Designing an antibody against the sulfur carrier protein ThiS

The target is the sulfur carrier protein ThiS from Victivallales: MEILWNGVPREISGGITVAEFLAACGMKPEAVVVELNDEITGAEELCRRLNAGDRLNAFRIVAGG

The starting antibody Fv, numbered sequentially along each chain, is: VH: QVQLVQSGAEVKKPGSSVKVSCKASGGTDKIVIISWVRQAPGQGLEWMGWIIASLGSANYAQKFQGRVIITADESSNTAYMELNSLKSEDTAVYYCAKAGFDEDDLPKGELMLYLAIWGQGTMVTVSS VL: DIVLTQTPLSLPVSLGDQASISCRSSQSLLGSNGKTSLHWYLQKPGQSPKLLIYKVSNRASGVPDRFSGSGSGTDFTLKISRVEAEDLGVYFCSQLSEDLSFTFGAGTKLELK

A model of the two together, with the target as the first chain:
């Protein structure tokens, strides 16, 4: 299935959760603000399965140095 | 403009705990990250930790790990800081501060944080 | 841990003077993304700290243009071109470290001679 990941089409396995996808991208969920379909996700939504056509953005908290 | 209003001053005995509240009003920001910073009398600023309100995920300064608990209640737009096992050296003004970030960094997937808006402070006095 | 060292700790001035405050970090603050998480706050007497400058040189909303920030790597400077009475107080630099914690300099007190 295909999602829009940070504005770019991405092929993913069916049935994968938001948390599993973020982990596969090398991200720590506790330091990433996640937006799914224009809404900021809470902890409970990280266990939600991704659907075809979902728009997923992640904003990493970063240090400049 | 977001305004942060903190709970009132507290006087505590050594060994007790304090819980300070920080209510945000006037804002509609999607991304809410609240830091807690304290200032002992005549001293500088000391960061205690933050919380990502949407996740309930807190990150603590090493000095406070195990003594501080930071929580958030999104339904009331309120963050809390609880400091346990109080000592006289915990006498300080406790501030909450809402993080700001440059919106130009969002398309890059980045949040570079600074402490944009500060509450009025809550004096906590620990005395025997 | 990154240590921020501010100099001077006290800066006596007359109104109308130019003032310069230094912040030095124990490690480079230049990120791999080419950005630097170095910020300045002003705490006026009896008030909460307020954001003055973010990301080295960007003035926060409502901050007069007599304030300017500069620097790179480990050395950063806040300048005030003409000190006014409302500028008196304690200036703190801060940074967001790689372990995602804020640290602050000890502060520089800008005060009248």
């Amino acid at each position: 299935m295909e999602i829009l990941w940070n504005g770019v089409p991405r092929e993913i396995s069916g049935g994968i959760t938001v948390a599993e996808f973020l982990a596969a991208c090398g991200m720590k969920p506790e330091a990433v603000v996640v937006e799914l379909n224009d809404e900021i996700t809470g902890a409970e939504e990280l266990c939600r399965r991704l659907n075809a056509g979902d728009r997923l953005n992640a904003f990493r908290i970063v240090a400049g140095g | 403009q977001v305004q942060l209003v903190q709970s009132g001053a507290e006087v505590k005995k050594p060994g007790s705990s304090v819980k300070v509240s920080c209510k945000a009003s006037g804002g509609t920001d999607k991304i809410v990250i609240i830091s807690w910073v304290r200032q002992a009398p005549g001293q500088g600023l000391e960061w205690m930790g933050w919380i990502i309100a949407s996740l309930g995920s807190a990150n603590y300064a090493q000095k406070f790990q195990g003594r501080v608990i930071i929580t958030a209640d999104e339904s009331s737009n309120t963050a809390y800081m609880e400091l346990n096992s109080l000592k006289s050296e915990d006498t300080a003004v406790y501030y909450c501060a809402k993080a700001g970030f440059d919106e130009d960094d969002l398309p890059k997937g980045e949040l570079m944080l600074y402490l944009a808006i500060w509450g009025q402070g809550t004096m906590v006095t620990v005395s025997s | 841990d990154i240590v921020l060292t501010q100099t001077p700790l006290s800066l006596p001035v007359s109104l109308g003077d130019q003032a310069s405050i230094s912040c030095r970090s124990s490690q480079s603050l230049l990120g791999s993304n080419g950005k630097t998480s170095l910020h300045w706050y002003l705490q006026k007497p009896g008030q909460s700290p307020k954001l003055l400058i973010y990301k080295v040189s960007n003035r926060a909303s409502g901050v007069p243009d007599r304030f300017s920030g500069s620097g790179s790597g480990t050395d950063f400077t806040l300048k005030i071109s003409r000190v006014e009475a409302e500028d008196l107080g304690v200036y703190f630099c801060s940074q967001l470290s790689e372990d995602l914690s804020f640290t602050f300099g000890a502060g520089t007190k800008l005060e009248l001679k």

All structures and binding effects here come from computation rather than measurement.

Problem: What happens with tryptophan in place of heavy-chain Glu110, in CDR-H3?

Solution: The substitution is predicted to be severely damaging. Glu110 rests against target Val62, whereas the tryptophan variant cannot be placed reliably on the target. The large ring may not fit here.

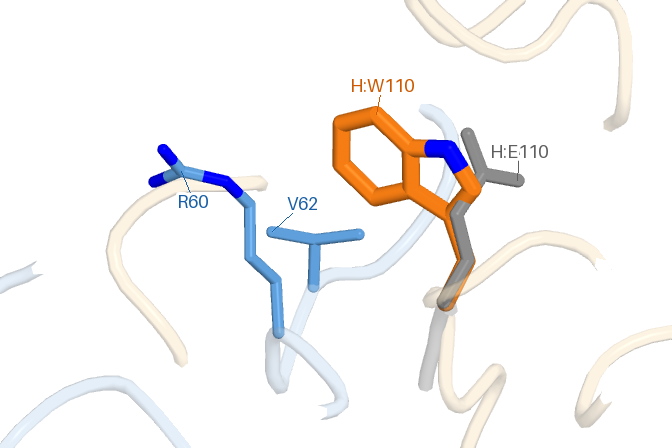
Tryptophan in place of heavy-chain Glu110 near target Arg60 and Val62, with the old side chain gray, the new one orange and target residues blue. In every panel, a dashed line is a polar contact in that particular model; a bond that most other predictions lack is treated as absent in the text.

Problem: How does phenylalanine in place of heavy-chain Ile31, in CDR-H1, compare with the starting design?

Solution: It is predicted to be damaging. Isoleucine touches target Val33, Ile40 and Phe59. Phenylalanine loses Phe59, and heavy-chain Leu111 parts from target Val33. A flat ring seems to fit this hydrophobic patch less well than a branched side chain.

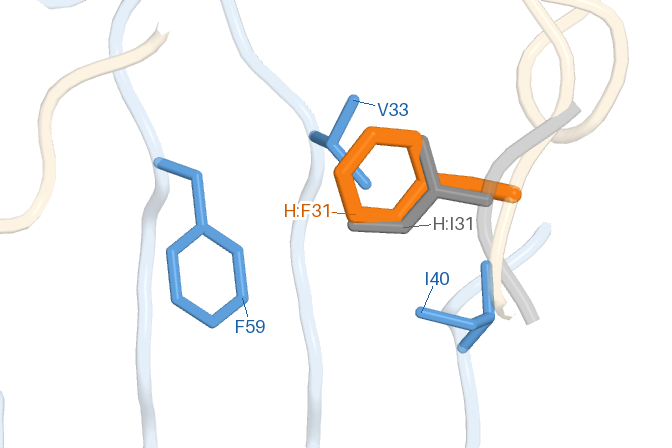
Phenylalanine in place of heavy-chain Ile31, with target Val33, Ile40 and Phe59.

Problem: What does tyrosine do in place of light-chain Ser97, in CDR-L3?

Solution: The predicted effect is highly damaging. Serine only grazes target Ala63, yet tyrosine leaves the binding arrangement uncertain. A position with little contact may still lack room for a ring.

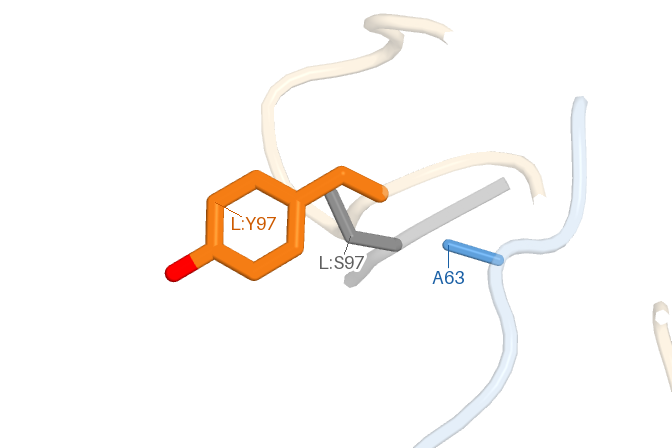
Tyrosine in place of light-chain Ser97, with target Ala63.

Problem: How does the design fare with aspartate in place of heavy-chain Leu55, in CDR-H2?

Solution: Aspartate is predicted to be very damaging. Leucine lies against target Gly42 and helical Leu46, and with aspartate no dependable complex emerges. A short, charged group is probably a poor substitute on this nonpolar surface.

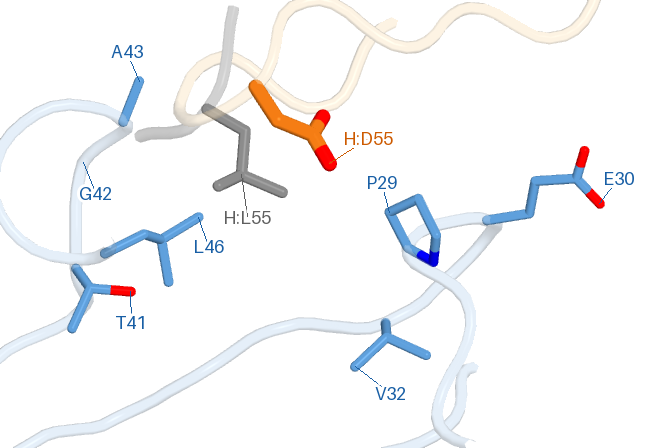
Aspartate in place of heavy-chain Leu55, with target residues including Gly42 and Leu46.

Problem: What follows from lysine in place of heavy-chain Ser57, also in CDR-H2?

Solution: This trial is predicted to be damaging. Both residues touch target Glu30, but lysine forms no salt bridge with it. Neighboring opposite charges do not guarantee a pair, and the contacts leave the decline unexplained.

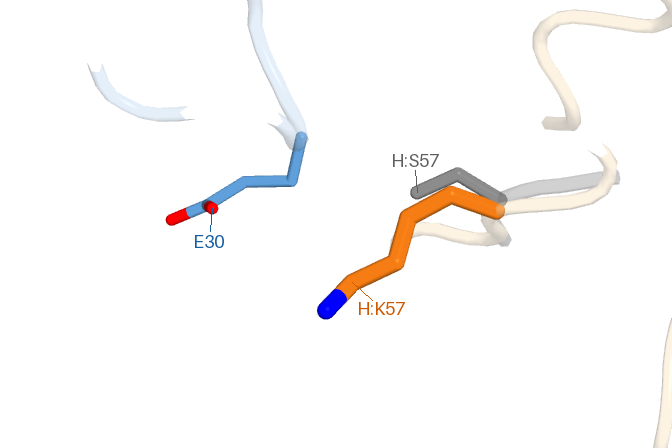
Lysine in place of heavy-chain Ser57, with target Glu30.

Problem: What is the effect of lysine in place of heavy-chain Leu111, in CDR-H3?

Solution: A damaging effect is predicted. Leucine covers target Val33, Phe59 and Ile61, while its backbone hydrogen-bonds to those of target Arg60 and Val62. Lysine preserves the backbone pairing and the Phe59 contact but loses Val33 and Ile61. Although some contacts appear elsewhere, this patch apparently prefers a hydrophobic side chain.

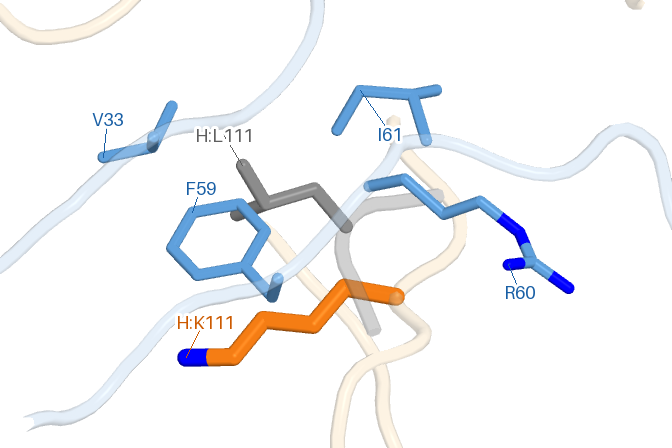
Lysine in place of heavy-chain Leu111, with target Val33, Phe59, Arg60 and Ile61.

Problem: What happens with alanine in place of heavy-chain Lys30, in CDR-H1?

Solution: Alanine is predicted to be advantageous, and this design becomes the current lead. Lysine makes a salt bridge with target Glu35, hydrogen-bonds to the backbone of target Asp38 and leans on target Ile40. Alanine merely brushes Ile40. Those losses do not explain the gain, though the polar bonds may not have repaid the cost of immobilizing lysine and stripping away its water.

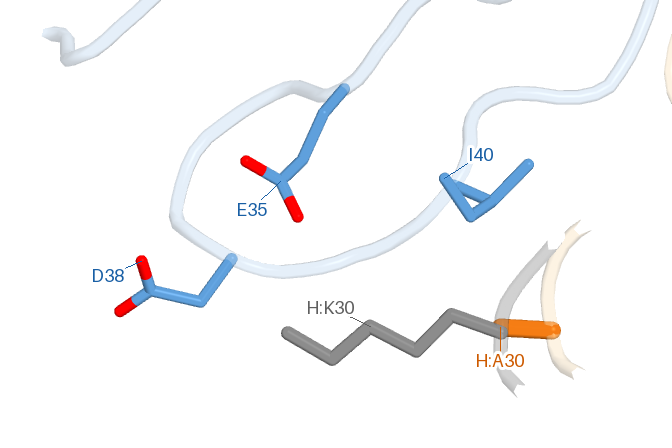
Alanine in place of heavy-chain Lys30, with target Glu35, Asp38 and Ile40.

Problem: With Ala30 carried forward, how does threonine fare in place of light-chain Asn33, in CDR-L1?

Solution: It is predicted to be strongly damaging. Asparagine skims target Val62 and Ala63, while threonine keeps no lasting contact. Heavy-chain Leu55 and Ser57 also lose their packing against target Pro29. Such distant changes suggest that the whole antibody shifts on the target.

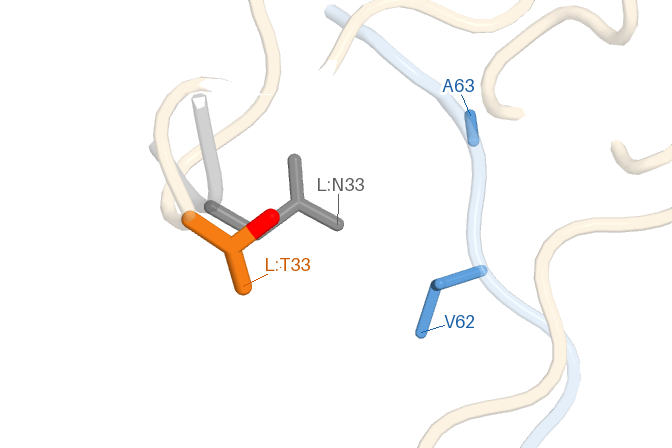
Threonine in place of light-chain Asn33, with target Val62 and Ala63.

Problem: What does glutamate do in place of light-chain Lys35, in the same loop?

Solution: The charge reversal is predicted to be damaging. Either residue makes only glancing contact with target Gly64. Elsewhere, heavy-chain Ile52 gains target Val33 and heavy-chain Leu55 loses target Pro29. These changes offer no clear cause.

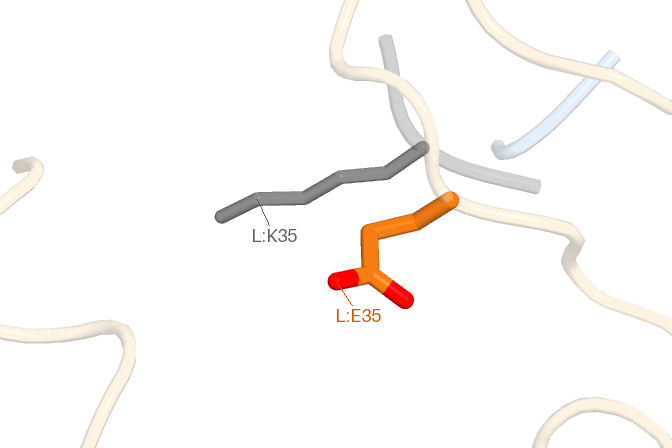
Glutamate in place of light-chain Lys35, with no target residue close enough to be drawn.

Problem: How does aspartate in place of heavy-chain Ser57 compare with the current lead?

Solution: The prediction is that it is severely damaging. In the current lead, serine hydrogen-bonds to the backbone of target Pro29 and nestles against Pro29 and Glu30. With aspartate, the antibody has no reliable placement. Repulsion from Glu30 may contribute, but since lysine also fares poorly, the site probably favors a small, neutral side chain.

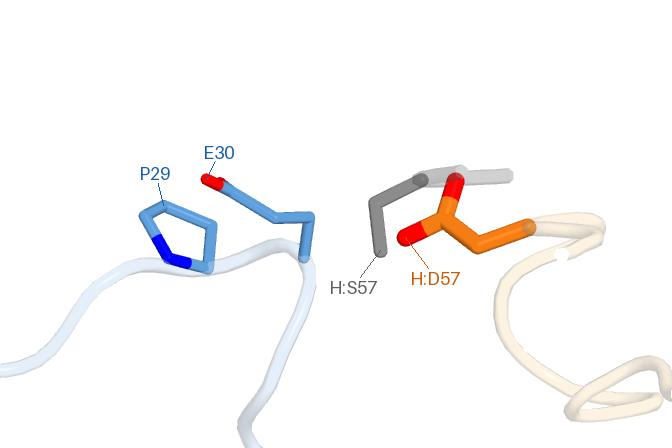
Aspartate in place of heavy-chain Ser57, with target Pro29 and Glu30.

Problem: What follows from asparagine in place of heavy-chain Leu113, in CDR-H3?

Solution: This substitution is predicted to be highly damaging. Leucine presses against target Ile61, and the asparagine variant yields no convincing complex. The amide resembles leucine in shape but is polar, so hydrophobic cover for Ile61 is probably what matters.

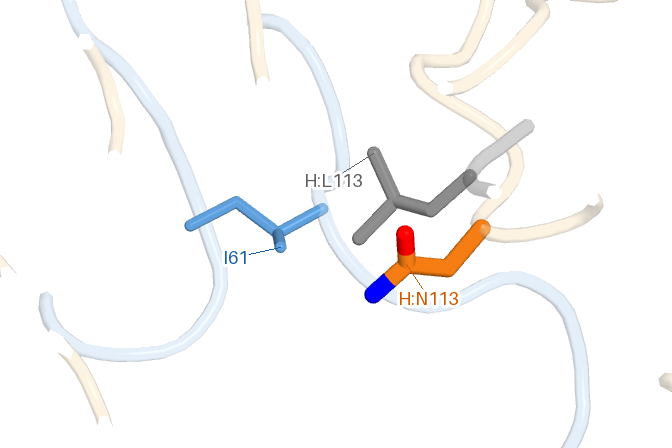
Asparagine in place of heavy-chain Leu113, with target Ile61.

Problem: What is the effect of asparagine in place of heavy-chain Gly109, also in CDR-H3?

Solution: An advantageous effect is predicted, so Asn109 joins Ala30 in the current lead. Glycine offers only a backbone hydrogen bond to target Arg60. Asparagine keeps it, touches and hydrogen-bonds to target Asn6, and bonds to the backbone of target Ala58. The added polar contacts seem to outweigh a lost backbone bond between light-chain Leu29 and target Gly65.

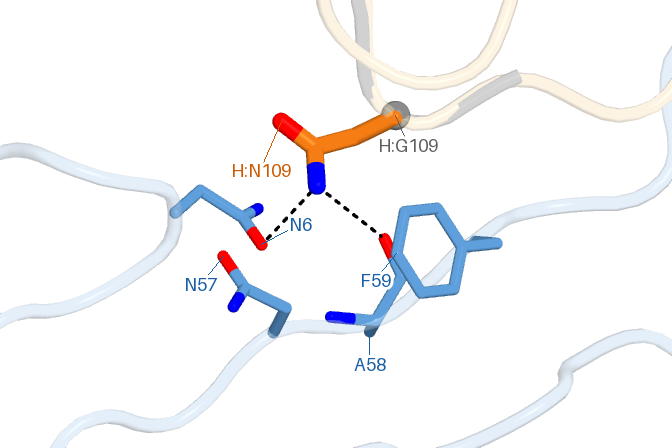
Asparagine in place of heavy-chain Gly109, with target Asn6, Asn57, Ala58 and Phe59.

Problem: How does the design fare with tyrosine in place of heavy-chain Leu55?

Solution: Tyrosine is predicted to be very damaging. It retains leucine's contacts with target Gly42 and Leu46 but not Pro29. Some new contacts form, but heavy-chain Ile52 leaves target Ala31 and Val32, and heavy-chain Ser57 loses its hydrogen bond to Pro29. Taken with the aspartate trial, this suggests a need for both leucine's size and its nonpolar character.

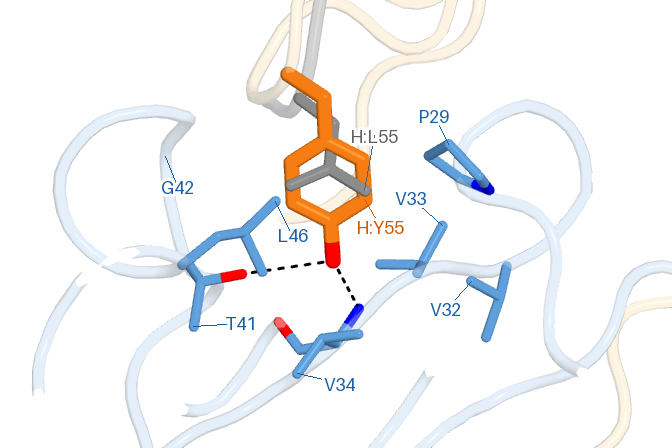
Tyrosine in place of heavy-chain Leu55, with target residues including Pro29, Gly42 and Leu46.

Problem: What happens with isoleucine in place of heavy-chain Asn109?

Solution: The trial is predicted to be strongly damaging. Isoleucine touches target Asn6, Asn57, Ala58 and Phe59 and keeps the backbone bond to Arg60, but the hydrogen bonds to Asn6 and Ala58 disappear. Heavy-chain Leu111 also loses target Val33, and a new salt bridge from heavy-chain Glu110 to target Arg60 does not compensate. Asparagine's advantage therefore seems to come from hydrogen bonding more than from filling space.

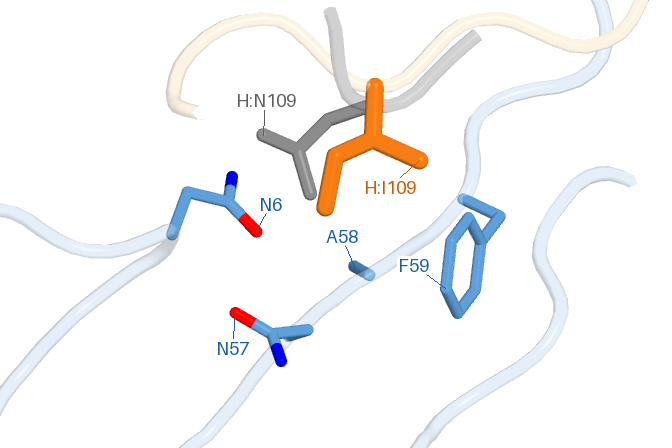
Isoleucine in place of heavy-chain Asn109, with target Asn6, Asn57, Ala58 and Phe59.

Problem: What does tyrosine do in place of heavy-chain Trp50, in CDR-H2?

Solution: It is predicted to be advantageous and is carried into the current lead. Both aromatic residues lie against target Ile61 and hydrogen-bond to the backbone of target Glu30. With tyrosine, light-chain Leu100 also reaches target Ala31. The smaller ring may do the same job while letting its neighbors settle closer.

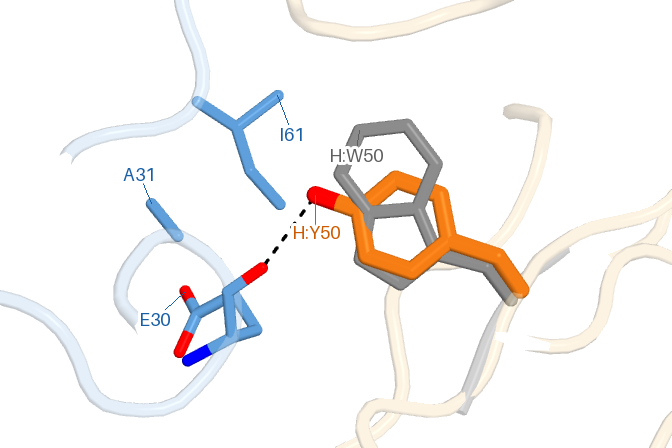
Tyrosine in place of heavy-chain Trp50, with target Glu30, Ala31 and Ile61.

Problem: How does valine compare in place of heavy-chain Ser54, in the same loop?

Solution: Its predicted effect is severely damaging. Serine lightly touches the target from Ile40 to Ala43. Valine sits more firmly on Ile40 and Thr41, but heavy-chain Ile52 loses target Ala31 and Val32, and heavy-chain Leu55 loses target Pro29. The branched side chain may gain its contacts by displacing the rest of the loop.

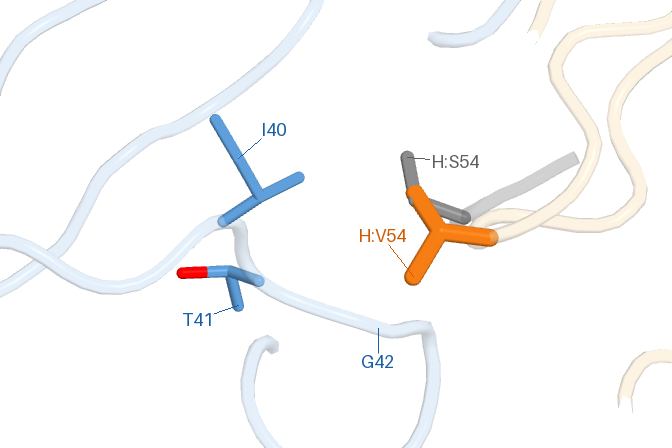
Valine in place of heavy-chain Ser54, with target Ile40, Thr41 and Gly42.

The best design overall carries heavy-chain Ala30, Tyr50 and Asn109. It is predicted to be greatly advantageous relative to the start, and its interface is modelled with confidence.

Its sequence is: VH: QVQLVQSGAEVKKPGSSVKVSCKASGGTDAIVIISWVRQAPGQGLEWMGYIIASLGSANYAQKFQGRVIITADESSNTAYMELNSLKSEDTAVYYCAKAGFDEDDLPKNELMLYLAIWGQGTMVTVSS VL: DIVLTQTPLSLPVSLGDQASISCRSSQSLLGSNGKTSLHWYLQKPGQSPKLLIYKVSNRASGVPDRFSGSGSGTDFTLKISRVEAEDLGVYFCSQLSEDLSFTFGAGTKLELK

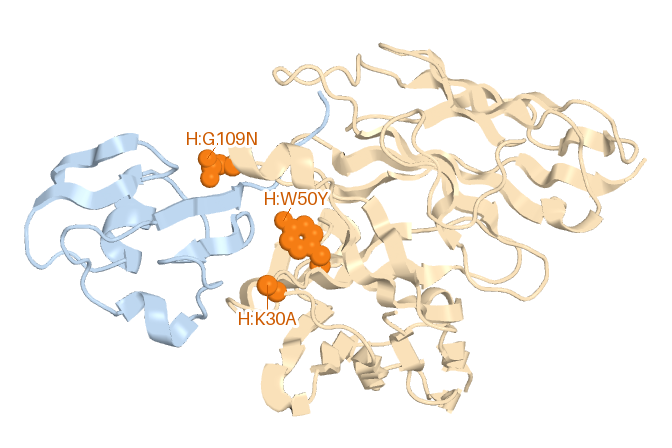
The whole final complex, with the target pale blue, the antibody pale orange and the side chains that differ from the start as orange spheres.

The predictions favor a binder that covers the target's hydrophobic Val33, Ile40, Phe59 and Ile61 with branched, nonpolar side chains, here heavy-chain Ile31, Leu111 and Leu113. The backbone of CDR-H3 pairs with target Arg60 and Val62, and an amide at heavy-chain position 109 adds hydrogen bonding to target Asn6. In CDR-H2, they favor tyrosine at position 50 for target Ile61 and the Glu30 backbone, leucine at 55 for target Pro29, Gly42 and Leu46, and small, neutral serines at 54 and 57. Alanine is preferred to salt-bridging lysine at heavy-chain position 30.

The predictions disfavor charged or polar replacements for these leucines, either charge at heavy-chain position 57, and larger rings at heavy-chain positions 31, 55 and 110 or light-chain position 97. They also favor keeping light-chain Asn33 and Lys35, however slight their contact with the target.